Side-chain changes in a minibinder for an MXAN-0049 immunity domain protein

The target is an Immunity MXAN-0049 protein domain-containing protein from Phyllobacteriaceae: MVTDRYPELEKMLDAGARRIPWWRRPIKALHVTETDDRQTRRTVDAPWMGSHGLVVKPAARAVLEPLFGAAAQFVPVRGTPYPGLDYVHVHHLVNVLDEERSEIVYFTPGADILEITRHVFLPEIASAGPVFKLSRLPRGSIFLRDDVVEAILTSNLTGFAFEKVWSNVE

The starting design is a 65-residue minibinder: PPKLRIYKAALPPSPLGVKIIRVRITWKPGTTLEFDIEEAEADVIVADIIAEHPNPEVESVEEIP

Modelled complex:
């Protein structure tokens, strides 16, 4: 059963706002999605681990590290066919989601968020910085400011996709 | 005010020719999420979604038509 082999993923996600300590390095990656793909993920700069585990090769790290700055830690990964992989741990958590105006599926009223189907951000989003996660979803998606996305897209890196989720202009 | 846009990093689209299945995750108290995924990646992506939400407990995971 592949699912019972992912406790290491849970350990990485549990770091939240904390930096990953030295005794958890290098991180053992149990599954990077490149081995059975007949195509792109094996040859991309950001092969990912799951849907939220951004993992990068040295070329992608070189671009992302200055862009992400203090918001992220690049943590070496082992147990894959490709040496030199880093897990990108974004530990800058901000409380910028407007839960009243966003469209959100909760597990129960007043409880943890299952899904945000339409994002609306508070005015404080202007100060969130280039890269962040939501403090309500520390294990969730990585959010990026448009200038960071543009820099990544112009860098010829592969393995990235971005979904625009909000704009202050209609 | 200056134009500001926020993006979410996402997994790239699946290549052509890969088998796609539909999965339903059900949590206790009955909340569900349904989505399409690559069959070869299903275990990883399902585990990732479950790990993202440590509460409530998952009731079932099903492949559906």
């Amino acid at each position: 059963m592949v699912t019972d082999r992912y406790p290491e993923l849970e350990k990485m996600l549990d770091a939240g706002a904390r930096r990953i300590p030295w005794w958890r390095r290098p991180i053992k990656a149990l599954h990077v999605t490149e081995t059975d793909d007949r195509q792109t993920r094996r040859t991309v700069d950001a092969p990912w681990m799951g849907s939220h585990g951004l993992v990068v090769k040295p070329a992608a790290r070189a671009v992302l590290e200055p862009l992400f700055g203090a918001a992220a830690q690049f943590v070496p990964v082992r147990g894959t066919p490709y040496p030199g992989l880093d897990y990108v741990h974004v530990h800058h958590l901000v409380n910028v989601l407007d839960e009243e105006r966003s469209e959100i599926v909760y597990f129960t009223p007043g409880a943890d968020i299952l899904e945000i189907t339409r994002h609306v951000f508070l005015p404080e989003i202007a100060s969130a910085g280039p890269v962040f996660k939501l403090s309500r979803l520390p294990r969730g998606s990585i959010f990026l400011r448009d200038d960071v996305v543009e820099a990544i897209l112009t860098s010829n890196l592969t393995g990235f996709a971005f979904e625009k989720v909000w704009s202050n202009v209609e | 005010p200056p134009k500001l846009r926020i993006y979410k990093a996402a997994l790239p689209p699946s290549p052509l020719g890969v088998k796609i299945i539909r999965v339903r995750i059900t949590w206790k108290p009955g909340t569900t999420l349904e989505f399409d995924i690559e069959e070869a990646e299903a275990d990883v992506i399902v585990a990732d979604i479950i790990a993202e939400h440590p509460n409530p407990e998952v009731e079932s995971v099903e492949e559906i038509p």

The binder's first strand, R5 to A10, pairs with the target's backbone along I142 to D146 and A161 to W166. Its helix lies beside target S51, H52 and R139, while binder W27, H53 and P56 gather around target F107. All structures and binding outcomes here are computed, and however believable, none has been measured. Each round starts from the best design so far, and substitutions carry forward only when they improve on it.

Round 1. What follows from I6M in the binder's first strand, with H53K in the loop after its helix?

Result: The prediction is about level with the start. M6 keeps the backbone pairing and still rests against target F121, I125, F132 and W166, so this hydrophobic patch seems to accept either side chain. K53 stays against target F107 and L114 and adds a salt bridge to E115, while binder E41 loses one to target R41.

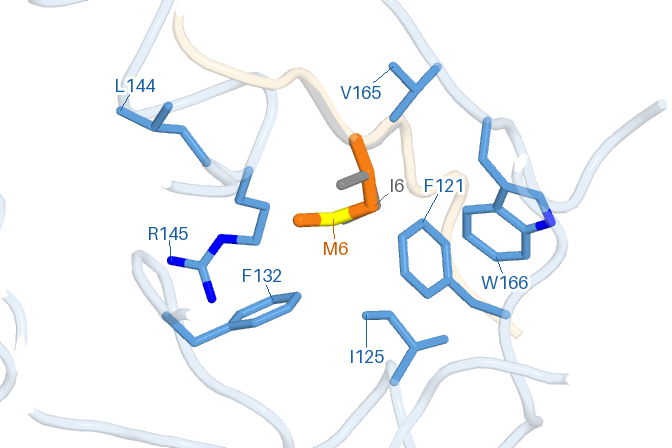
I6M among target F121, I125, F132 and W166, with the old side chain gray, the new one orange and target residues blue. These views use one predicted model apiece and draw its polar contacts as dashes; the text counts only contacts that most of the models share.

Round 2. How does L4N, just before the binder's first strand, fare?

Result: It roughly ties in the prediction. Leucine lies against target I125, R145 and W166, of which the polar asparagine keeps only W166. Backbone hydrogen bonding with target N168 survives and may matter more than the side chain.

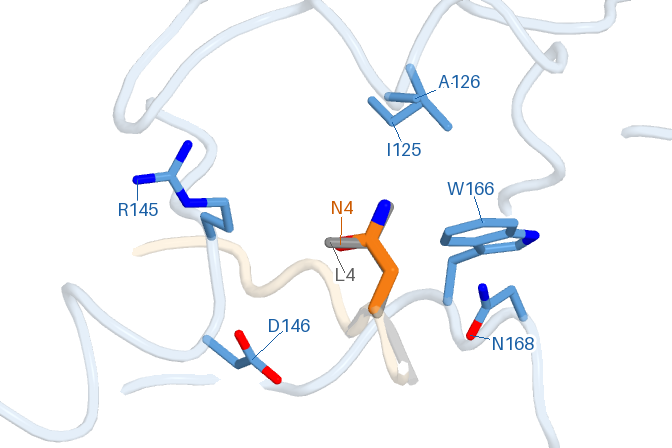
L4N beside target I125, R145, W166 and N168.

Round 3. What does W27G do in the binder's second strand?

Result: The predicted standing hardly changes. Removing the ring ends its contact with target F107 and L114, and the binder settles in an altered position. The contacts do not explain why losing so much side chain costs so little.

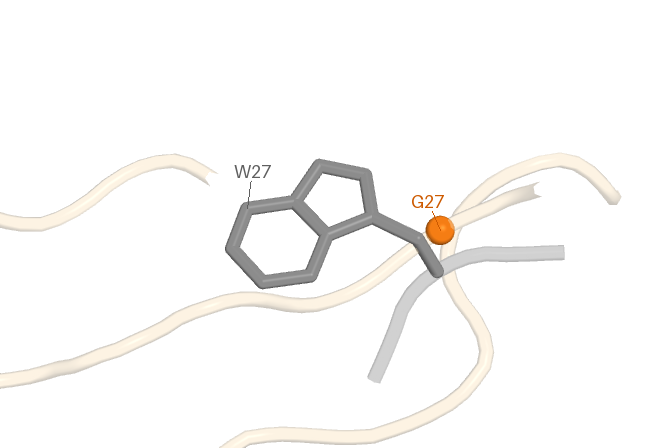
W27G, with the old binder overlaid on the new pose and no target residue near enough to draw.

Round 4. What happens with E52N in the binder's helix and P56H in the following loop?

Result: The pair comes out far ahead in the prediction and is carried forward. H56 keeps proline's contact with target F107 and adds a hydrogen bond to D112, which proline cannot donate. N52 stays against target R139 but gives up glutamate's contacts with H52 and G140. Binder T31 also gains a hydrogen bond to the backbone of target T108. Better anchoring of that target loop is a plausible cause, though this round cannot separate the substitutions.

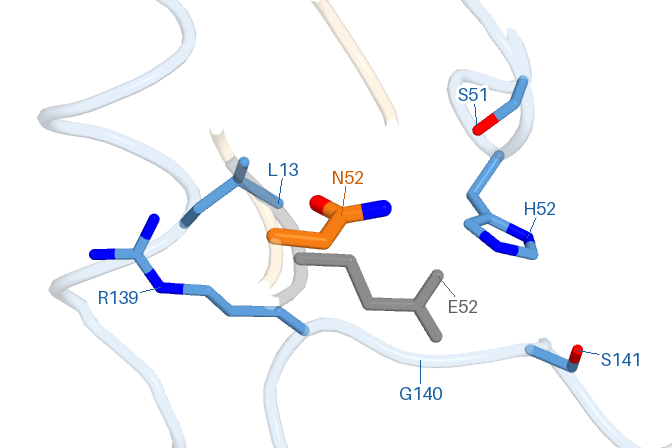
E52N near target H52, R139 and G140.

Round 5. How does the binder respond to F35R in its third strand and D48F in its helix?

Result: This variant comes out ahead in the prediction, and both substitutions stay. F35 has no lasting target contact, whereas R35 forms a salt bridge with target E115. D48 hydrogen-bonds to target S51 and H52; F48 instead nestles among L9, M12, L13, L30, M49, H52 and G53. That largely hydrophobic pocket should suit an aromatic ring better than a carboxylate, but either substitution could supply the gain.

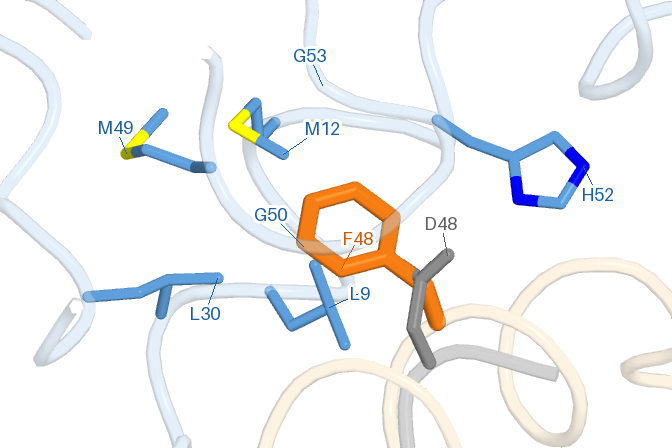
D48F among target L9, M12, L30, M49 and H52.

Round 6. Where does I45R, in the binder's helix, leave the design?

Result: Ahead in the prediction, so R45 joins the best design so far. Both side chains lie against target G50 and S51. Elsewhere, binder H53 gains a hydrogen bond to the backbone of target L114, and binder V46 leaves target V2. The local contacts offer no clear reason for the improvement.

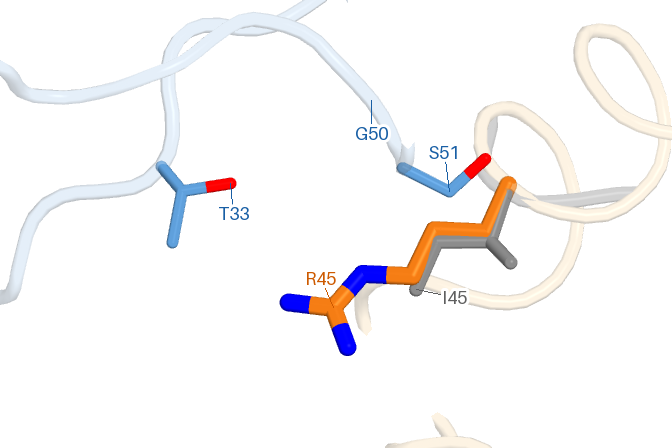
I45R beside target T33, G50 and S51.

Round 7. What comes of P29S in a binder loop together with F48G in the helix?

Result: The prediction puts this pair behind. Glycine vacates the phenylalanine's pocket and only grazes target L9 and H52. Serine loses proline's contact with target P109 and just brushes F107. The emptied pocket is the likelier cause, although the loop change may contribute.

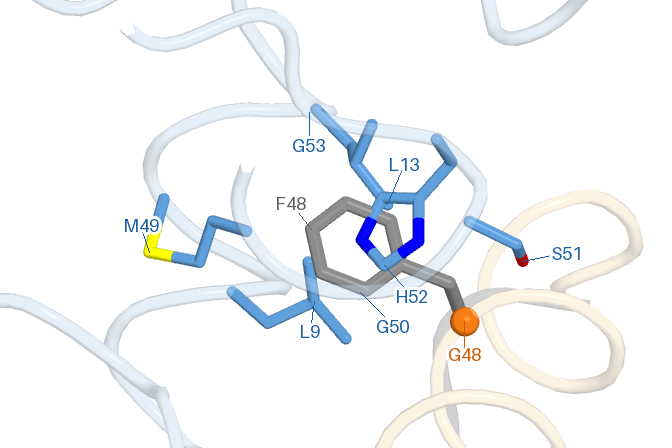
F48G near target L9, L13, M49 and H52.

Round 8. How do R5Y in the binder's first strand and V44T in its helix compare with the best design so far?

Result: They come out far behind in the prediction. Binder R5 has backbone pairing and a salt bridge with target D146. Y5 instead pairs with target L144 and lies against V149 and F162, the place previously held by binder Y7, while binder K3 takes over the pairing with D146. The strand has apparently slipped by two residues, a likely source of the loss. T44 keeps valine's contact with target G50 but loses Y6 and H31.

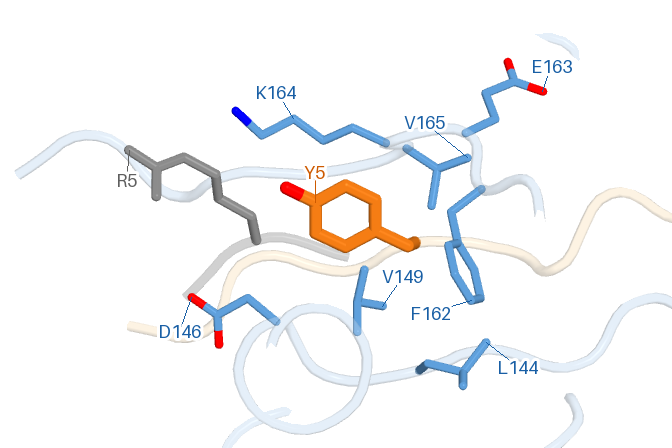
R5Y near target L144, D146, V149 and F162, with the old binder overlaid on the new pose.

Round 9. What if the binder's V44T is paired with H53Y, after the helix?

Result: The designs finish about even in the prediction. Threonine, similar in shape to valine, keeps target Y6 and H31 and trades G50 for L30. Y53 preserves histidine's contacts with target F107 and L114, including the hydrogen bond to the L114 backbone. This points toward R5Y as the trouble in round 8.

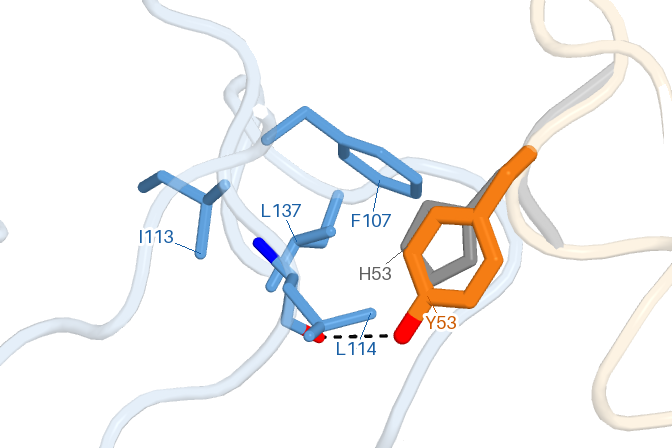
H53Y beside target F107, I113, L114 and L137.

Round 10. What is the effect of N52E, which restores the starting residue in the binder's helix?

Result: There is no clear predicted change. Glutamate loses asparagine's hydrogen bond to target H52, keeps R139 and adds G140. This suggests that P56H supplies most of the gain in round 4, although the helix has changed since then.

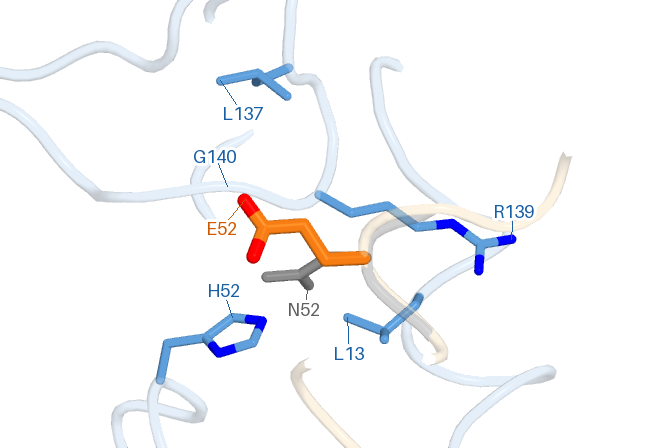
N52E near target H52, R139 and G140.

Round 11. How does R5V fare in the binder's first strand?

Result: It draws about level in the prediction. Valine gives up the salt bridge to target D146 but retains backbone pairing with it and contact with D146 and K164. Valine suits strands and removes a positive charge near target K164, either of which may offset the loss.

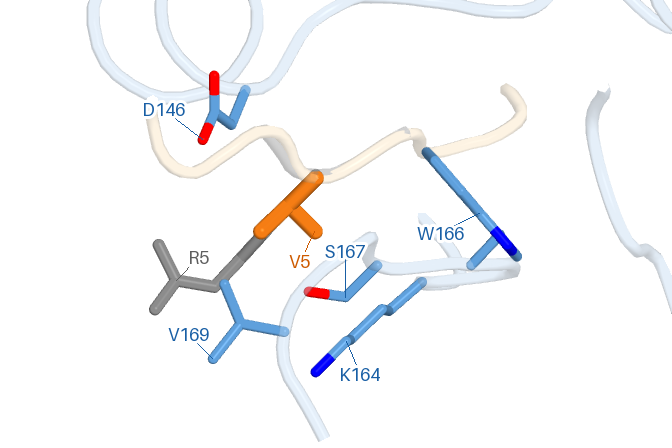
R5V beside target D146, K164 and W166.

Round 12. What do V44A and R45K do together in the binder's helix?

Result: The variant comes out behind in the prediction. Of valine's neighbours, target Y6, H31 and G50, alanine reaches only H31. Lysine keeps target S51 but loses G50, and binder F48 loses target L13. The helix seems to fit less snugly, with neither substitution isolated as the cause.

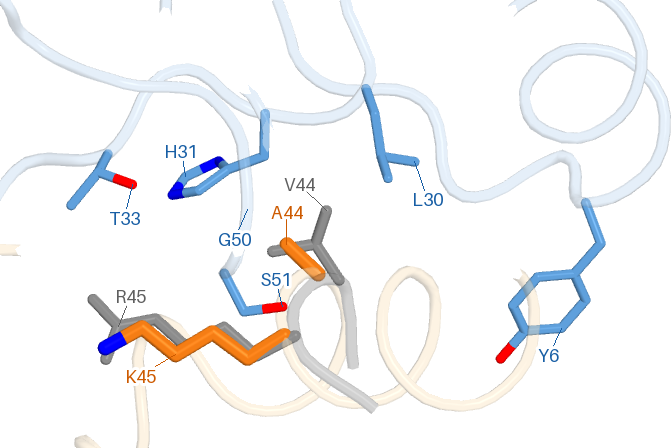
V44A and R45K near target Y6, H31, G50 and S51.

Round 13. What happens when the binder takes R5Y alone?

Result: It lands far behind in the prediction. Y5 again leaves arginine's pairing with target D146 for L144 and lies against V149 and F162, and binder L4 loses its backbone pairing with target N168. R5Y is thus enough to displace the strand. Since valine also lacks the salt bridge and is tolerated, the likely problem is a second tyrosine competing for binder Y7's site.

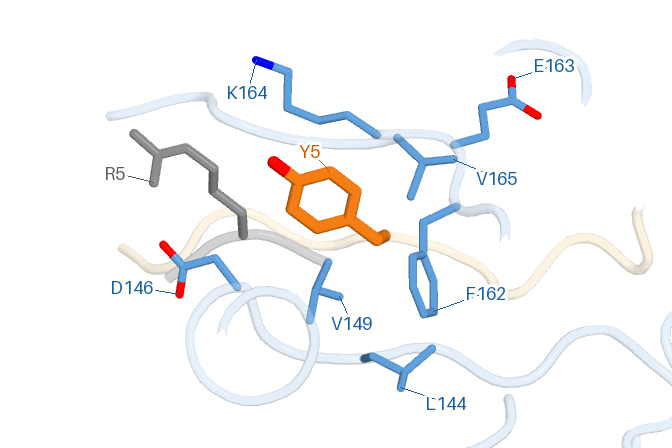
R5Y among target L144, D146, F162 and K164, with the old binder superimposed on the new pose.

Round 14. How does L11R, in the loop after the binder's first strand, turn out?

Result: The prediction is essentially unchanged. Arginine keeps leucine's contacts with target W48 and S51, probably through its long carbon chain, and hydrogen-bonds to the backbone of G50. Repulsion from nearby target R41 may cancel any benefit.

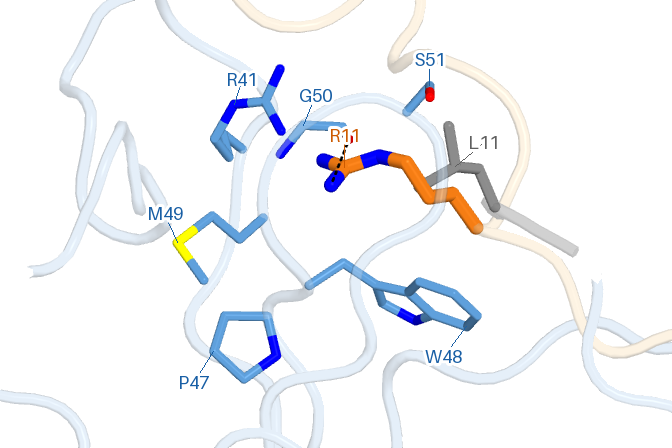
L11R beside target R41, W48, G50 and S51.

Round 15. What about L11F in that binder loop, with L33F in the third strand?

Result: Together they come out behind in the prediction. F11 touches target G50 in place of W48 and S51, and binder A9 also loses W48. F33 meets target L114 and E115 just as leucine does. Lost contact with W48 is therefore the more visible explanation, though L33F cannot be cleared.

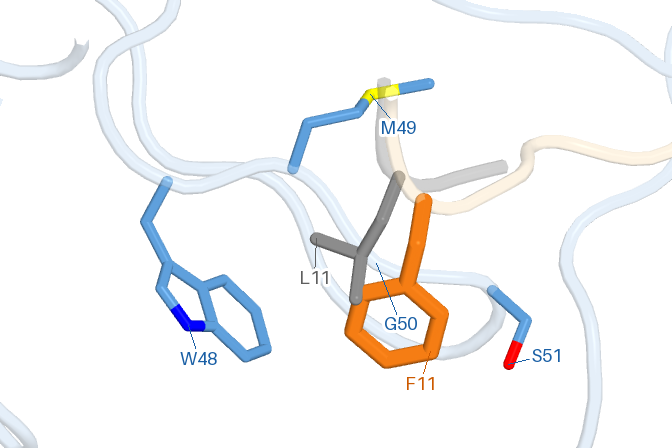
L11F near target W48, M49, G50 and S51.

Round 16. Where do K8Q in the binder's first strand and L11A just beyond it place the design?

Result: The design falls behind in the prediction. Q8 retains backbone pairing but replaces lysine's salt bridge to target E163 with hydrogen bonds to S141 and E163. A11 loses target W48 and S51 and only skims M49, G50 and A161. Either loss could matter, and the missing W48 contact echoes round 15.

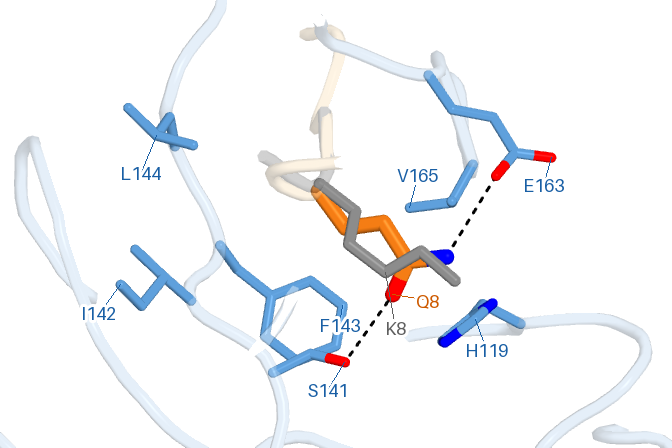
K8Q among target S141, F143, E163 and V165.

Round 17. How does the binder do with P29W in a loop and F48Y in the helix?

Result: It comes out about even in the prediction. W29 touches target P109 as proline does. Y48 remains against target L9, L13, L30, H52 and G53, though it loses M12, M49 and G50. The pocket appears to accept either aromatic ring.

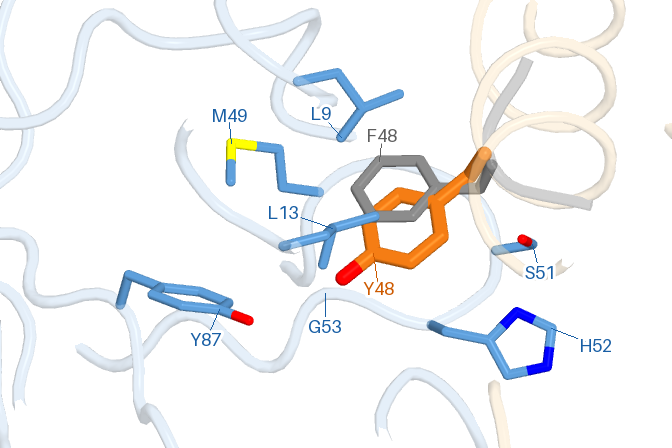
F48Y near target L9, L13, H52 and G53.

The best design overall comes from round 6, carries F35R, I45R, D48F, E52N and P56H, and stands far ahead of the start in the prediction: PPKLRIYKAALPPSPLGVKIIRVRITWKPGTTLERDIEEAEADVRVAFIIANHPNHEVESVEEIP

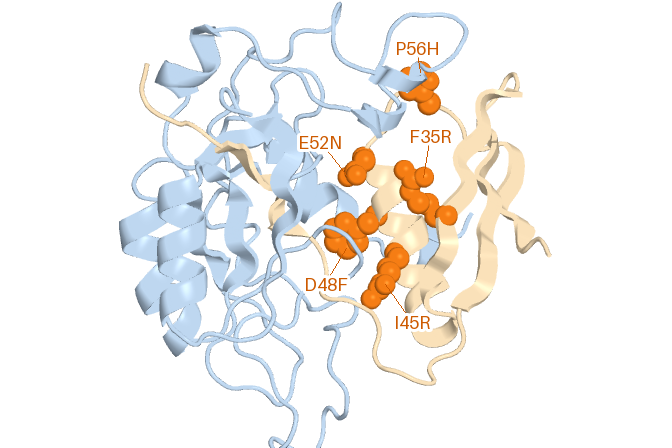
The whole final complex, with the target pale blue, the binder pale orange and side chains that differ from the start as orange spheres.

The predictions favor a binder whose first strand stays in register, with Y7 against target V149 and F162 and a hydrophobic residue, isoleucine or methionine, at position 6. Binder position 5 accepts arginine or valine. At position 11, leucine or arginine maintains contact with target W48, and lysine at position 8 complements target E163.

Along the binder's helix, they favor an aromatic ring at position 48 for the pocket around target L9, L13 and L30, valine or threonine at 44, and arginine at 45. Binder H56 facing target D112 and binder R35 facing target E115 also belong to improved designs, though neither is tested alone. Binder positions 4, 27, 52 and 53 tolerate the changes tried.

The clearest thing to avoid is tyrosine at binder position 5. On the less certain evidence of paired substitutions, the predictions also disfavor removing the ring at 48, shortening 44 and 45 together, and choosing a residue at 11 that loses touch with target W48.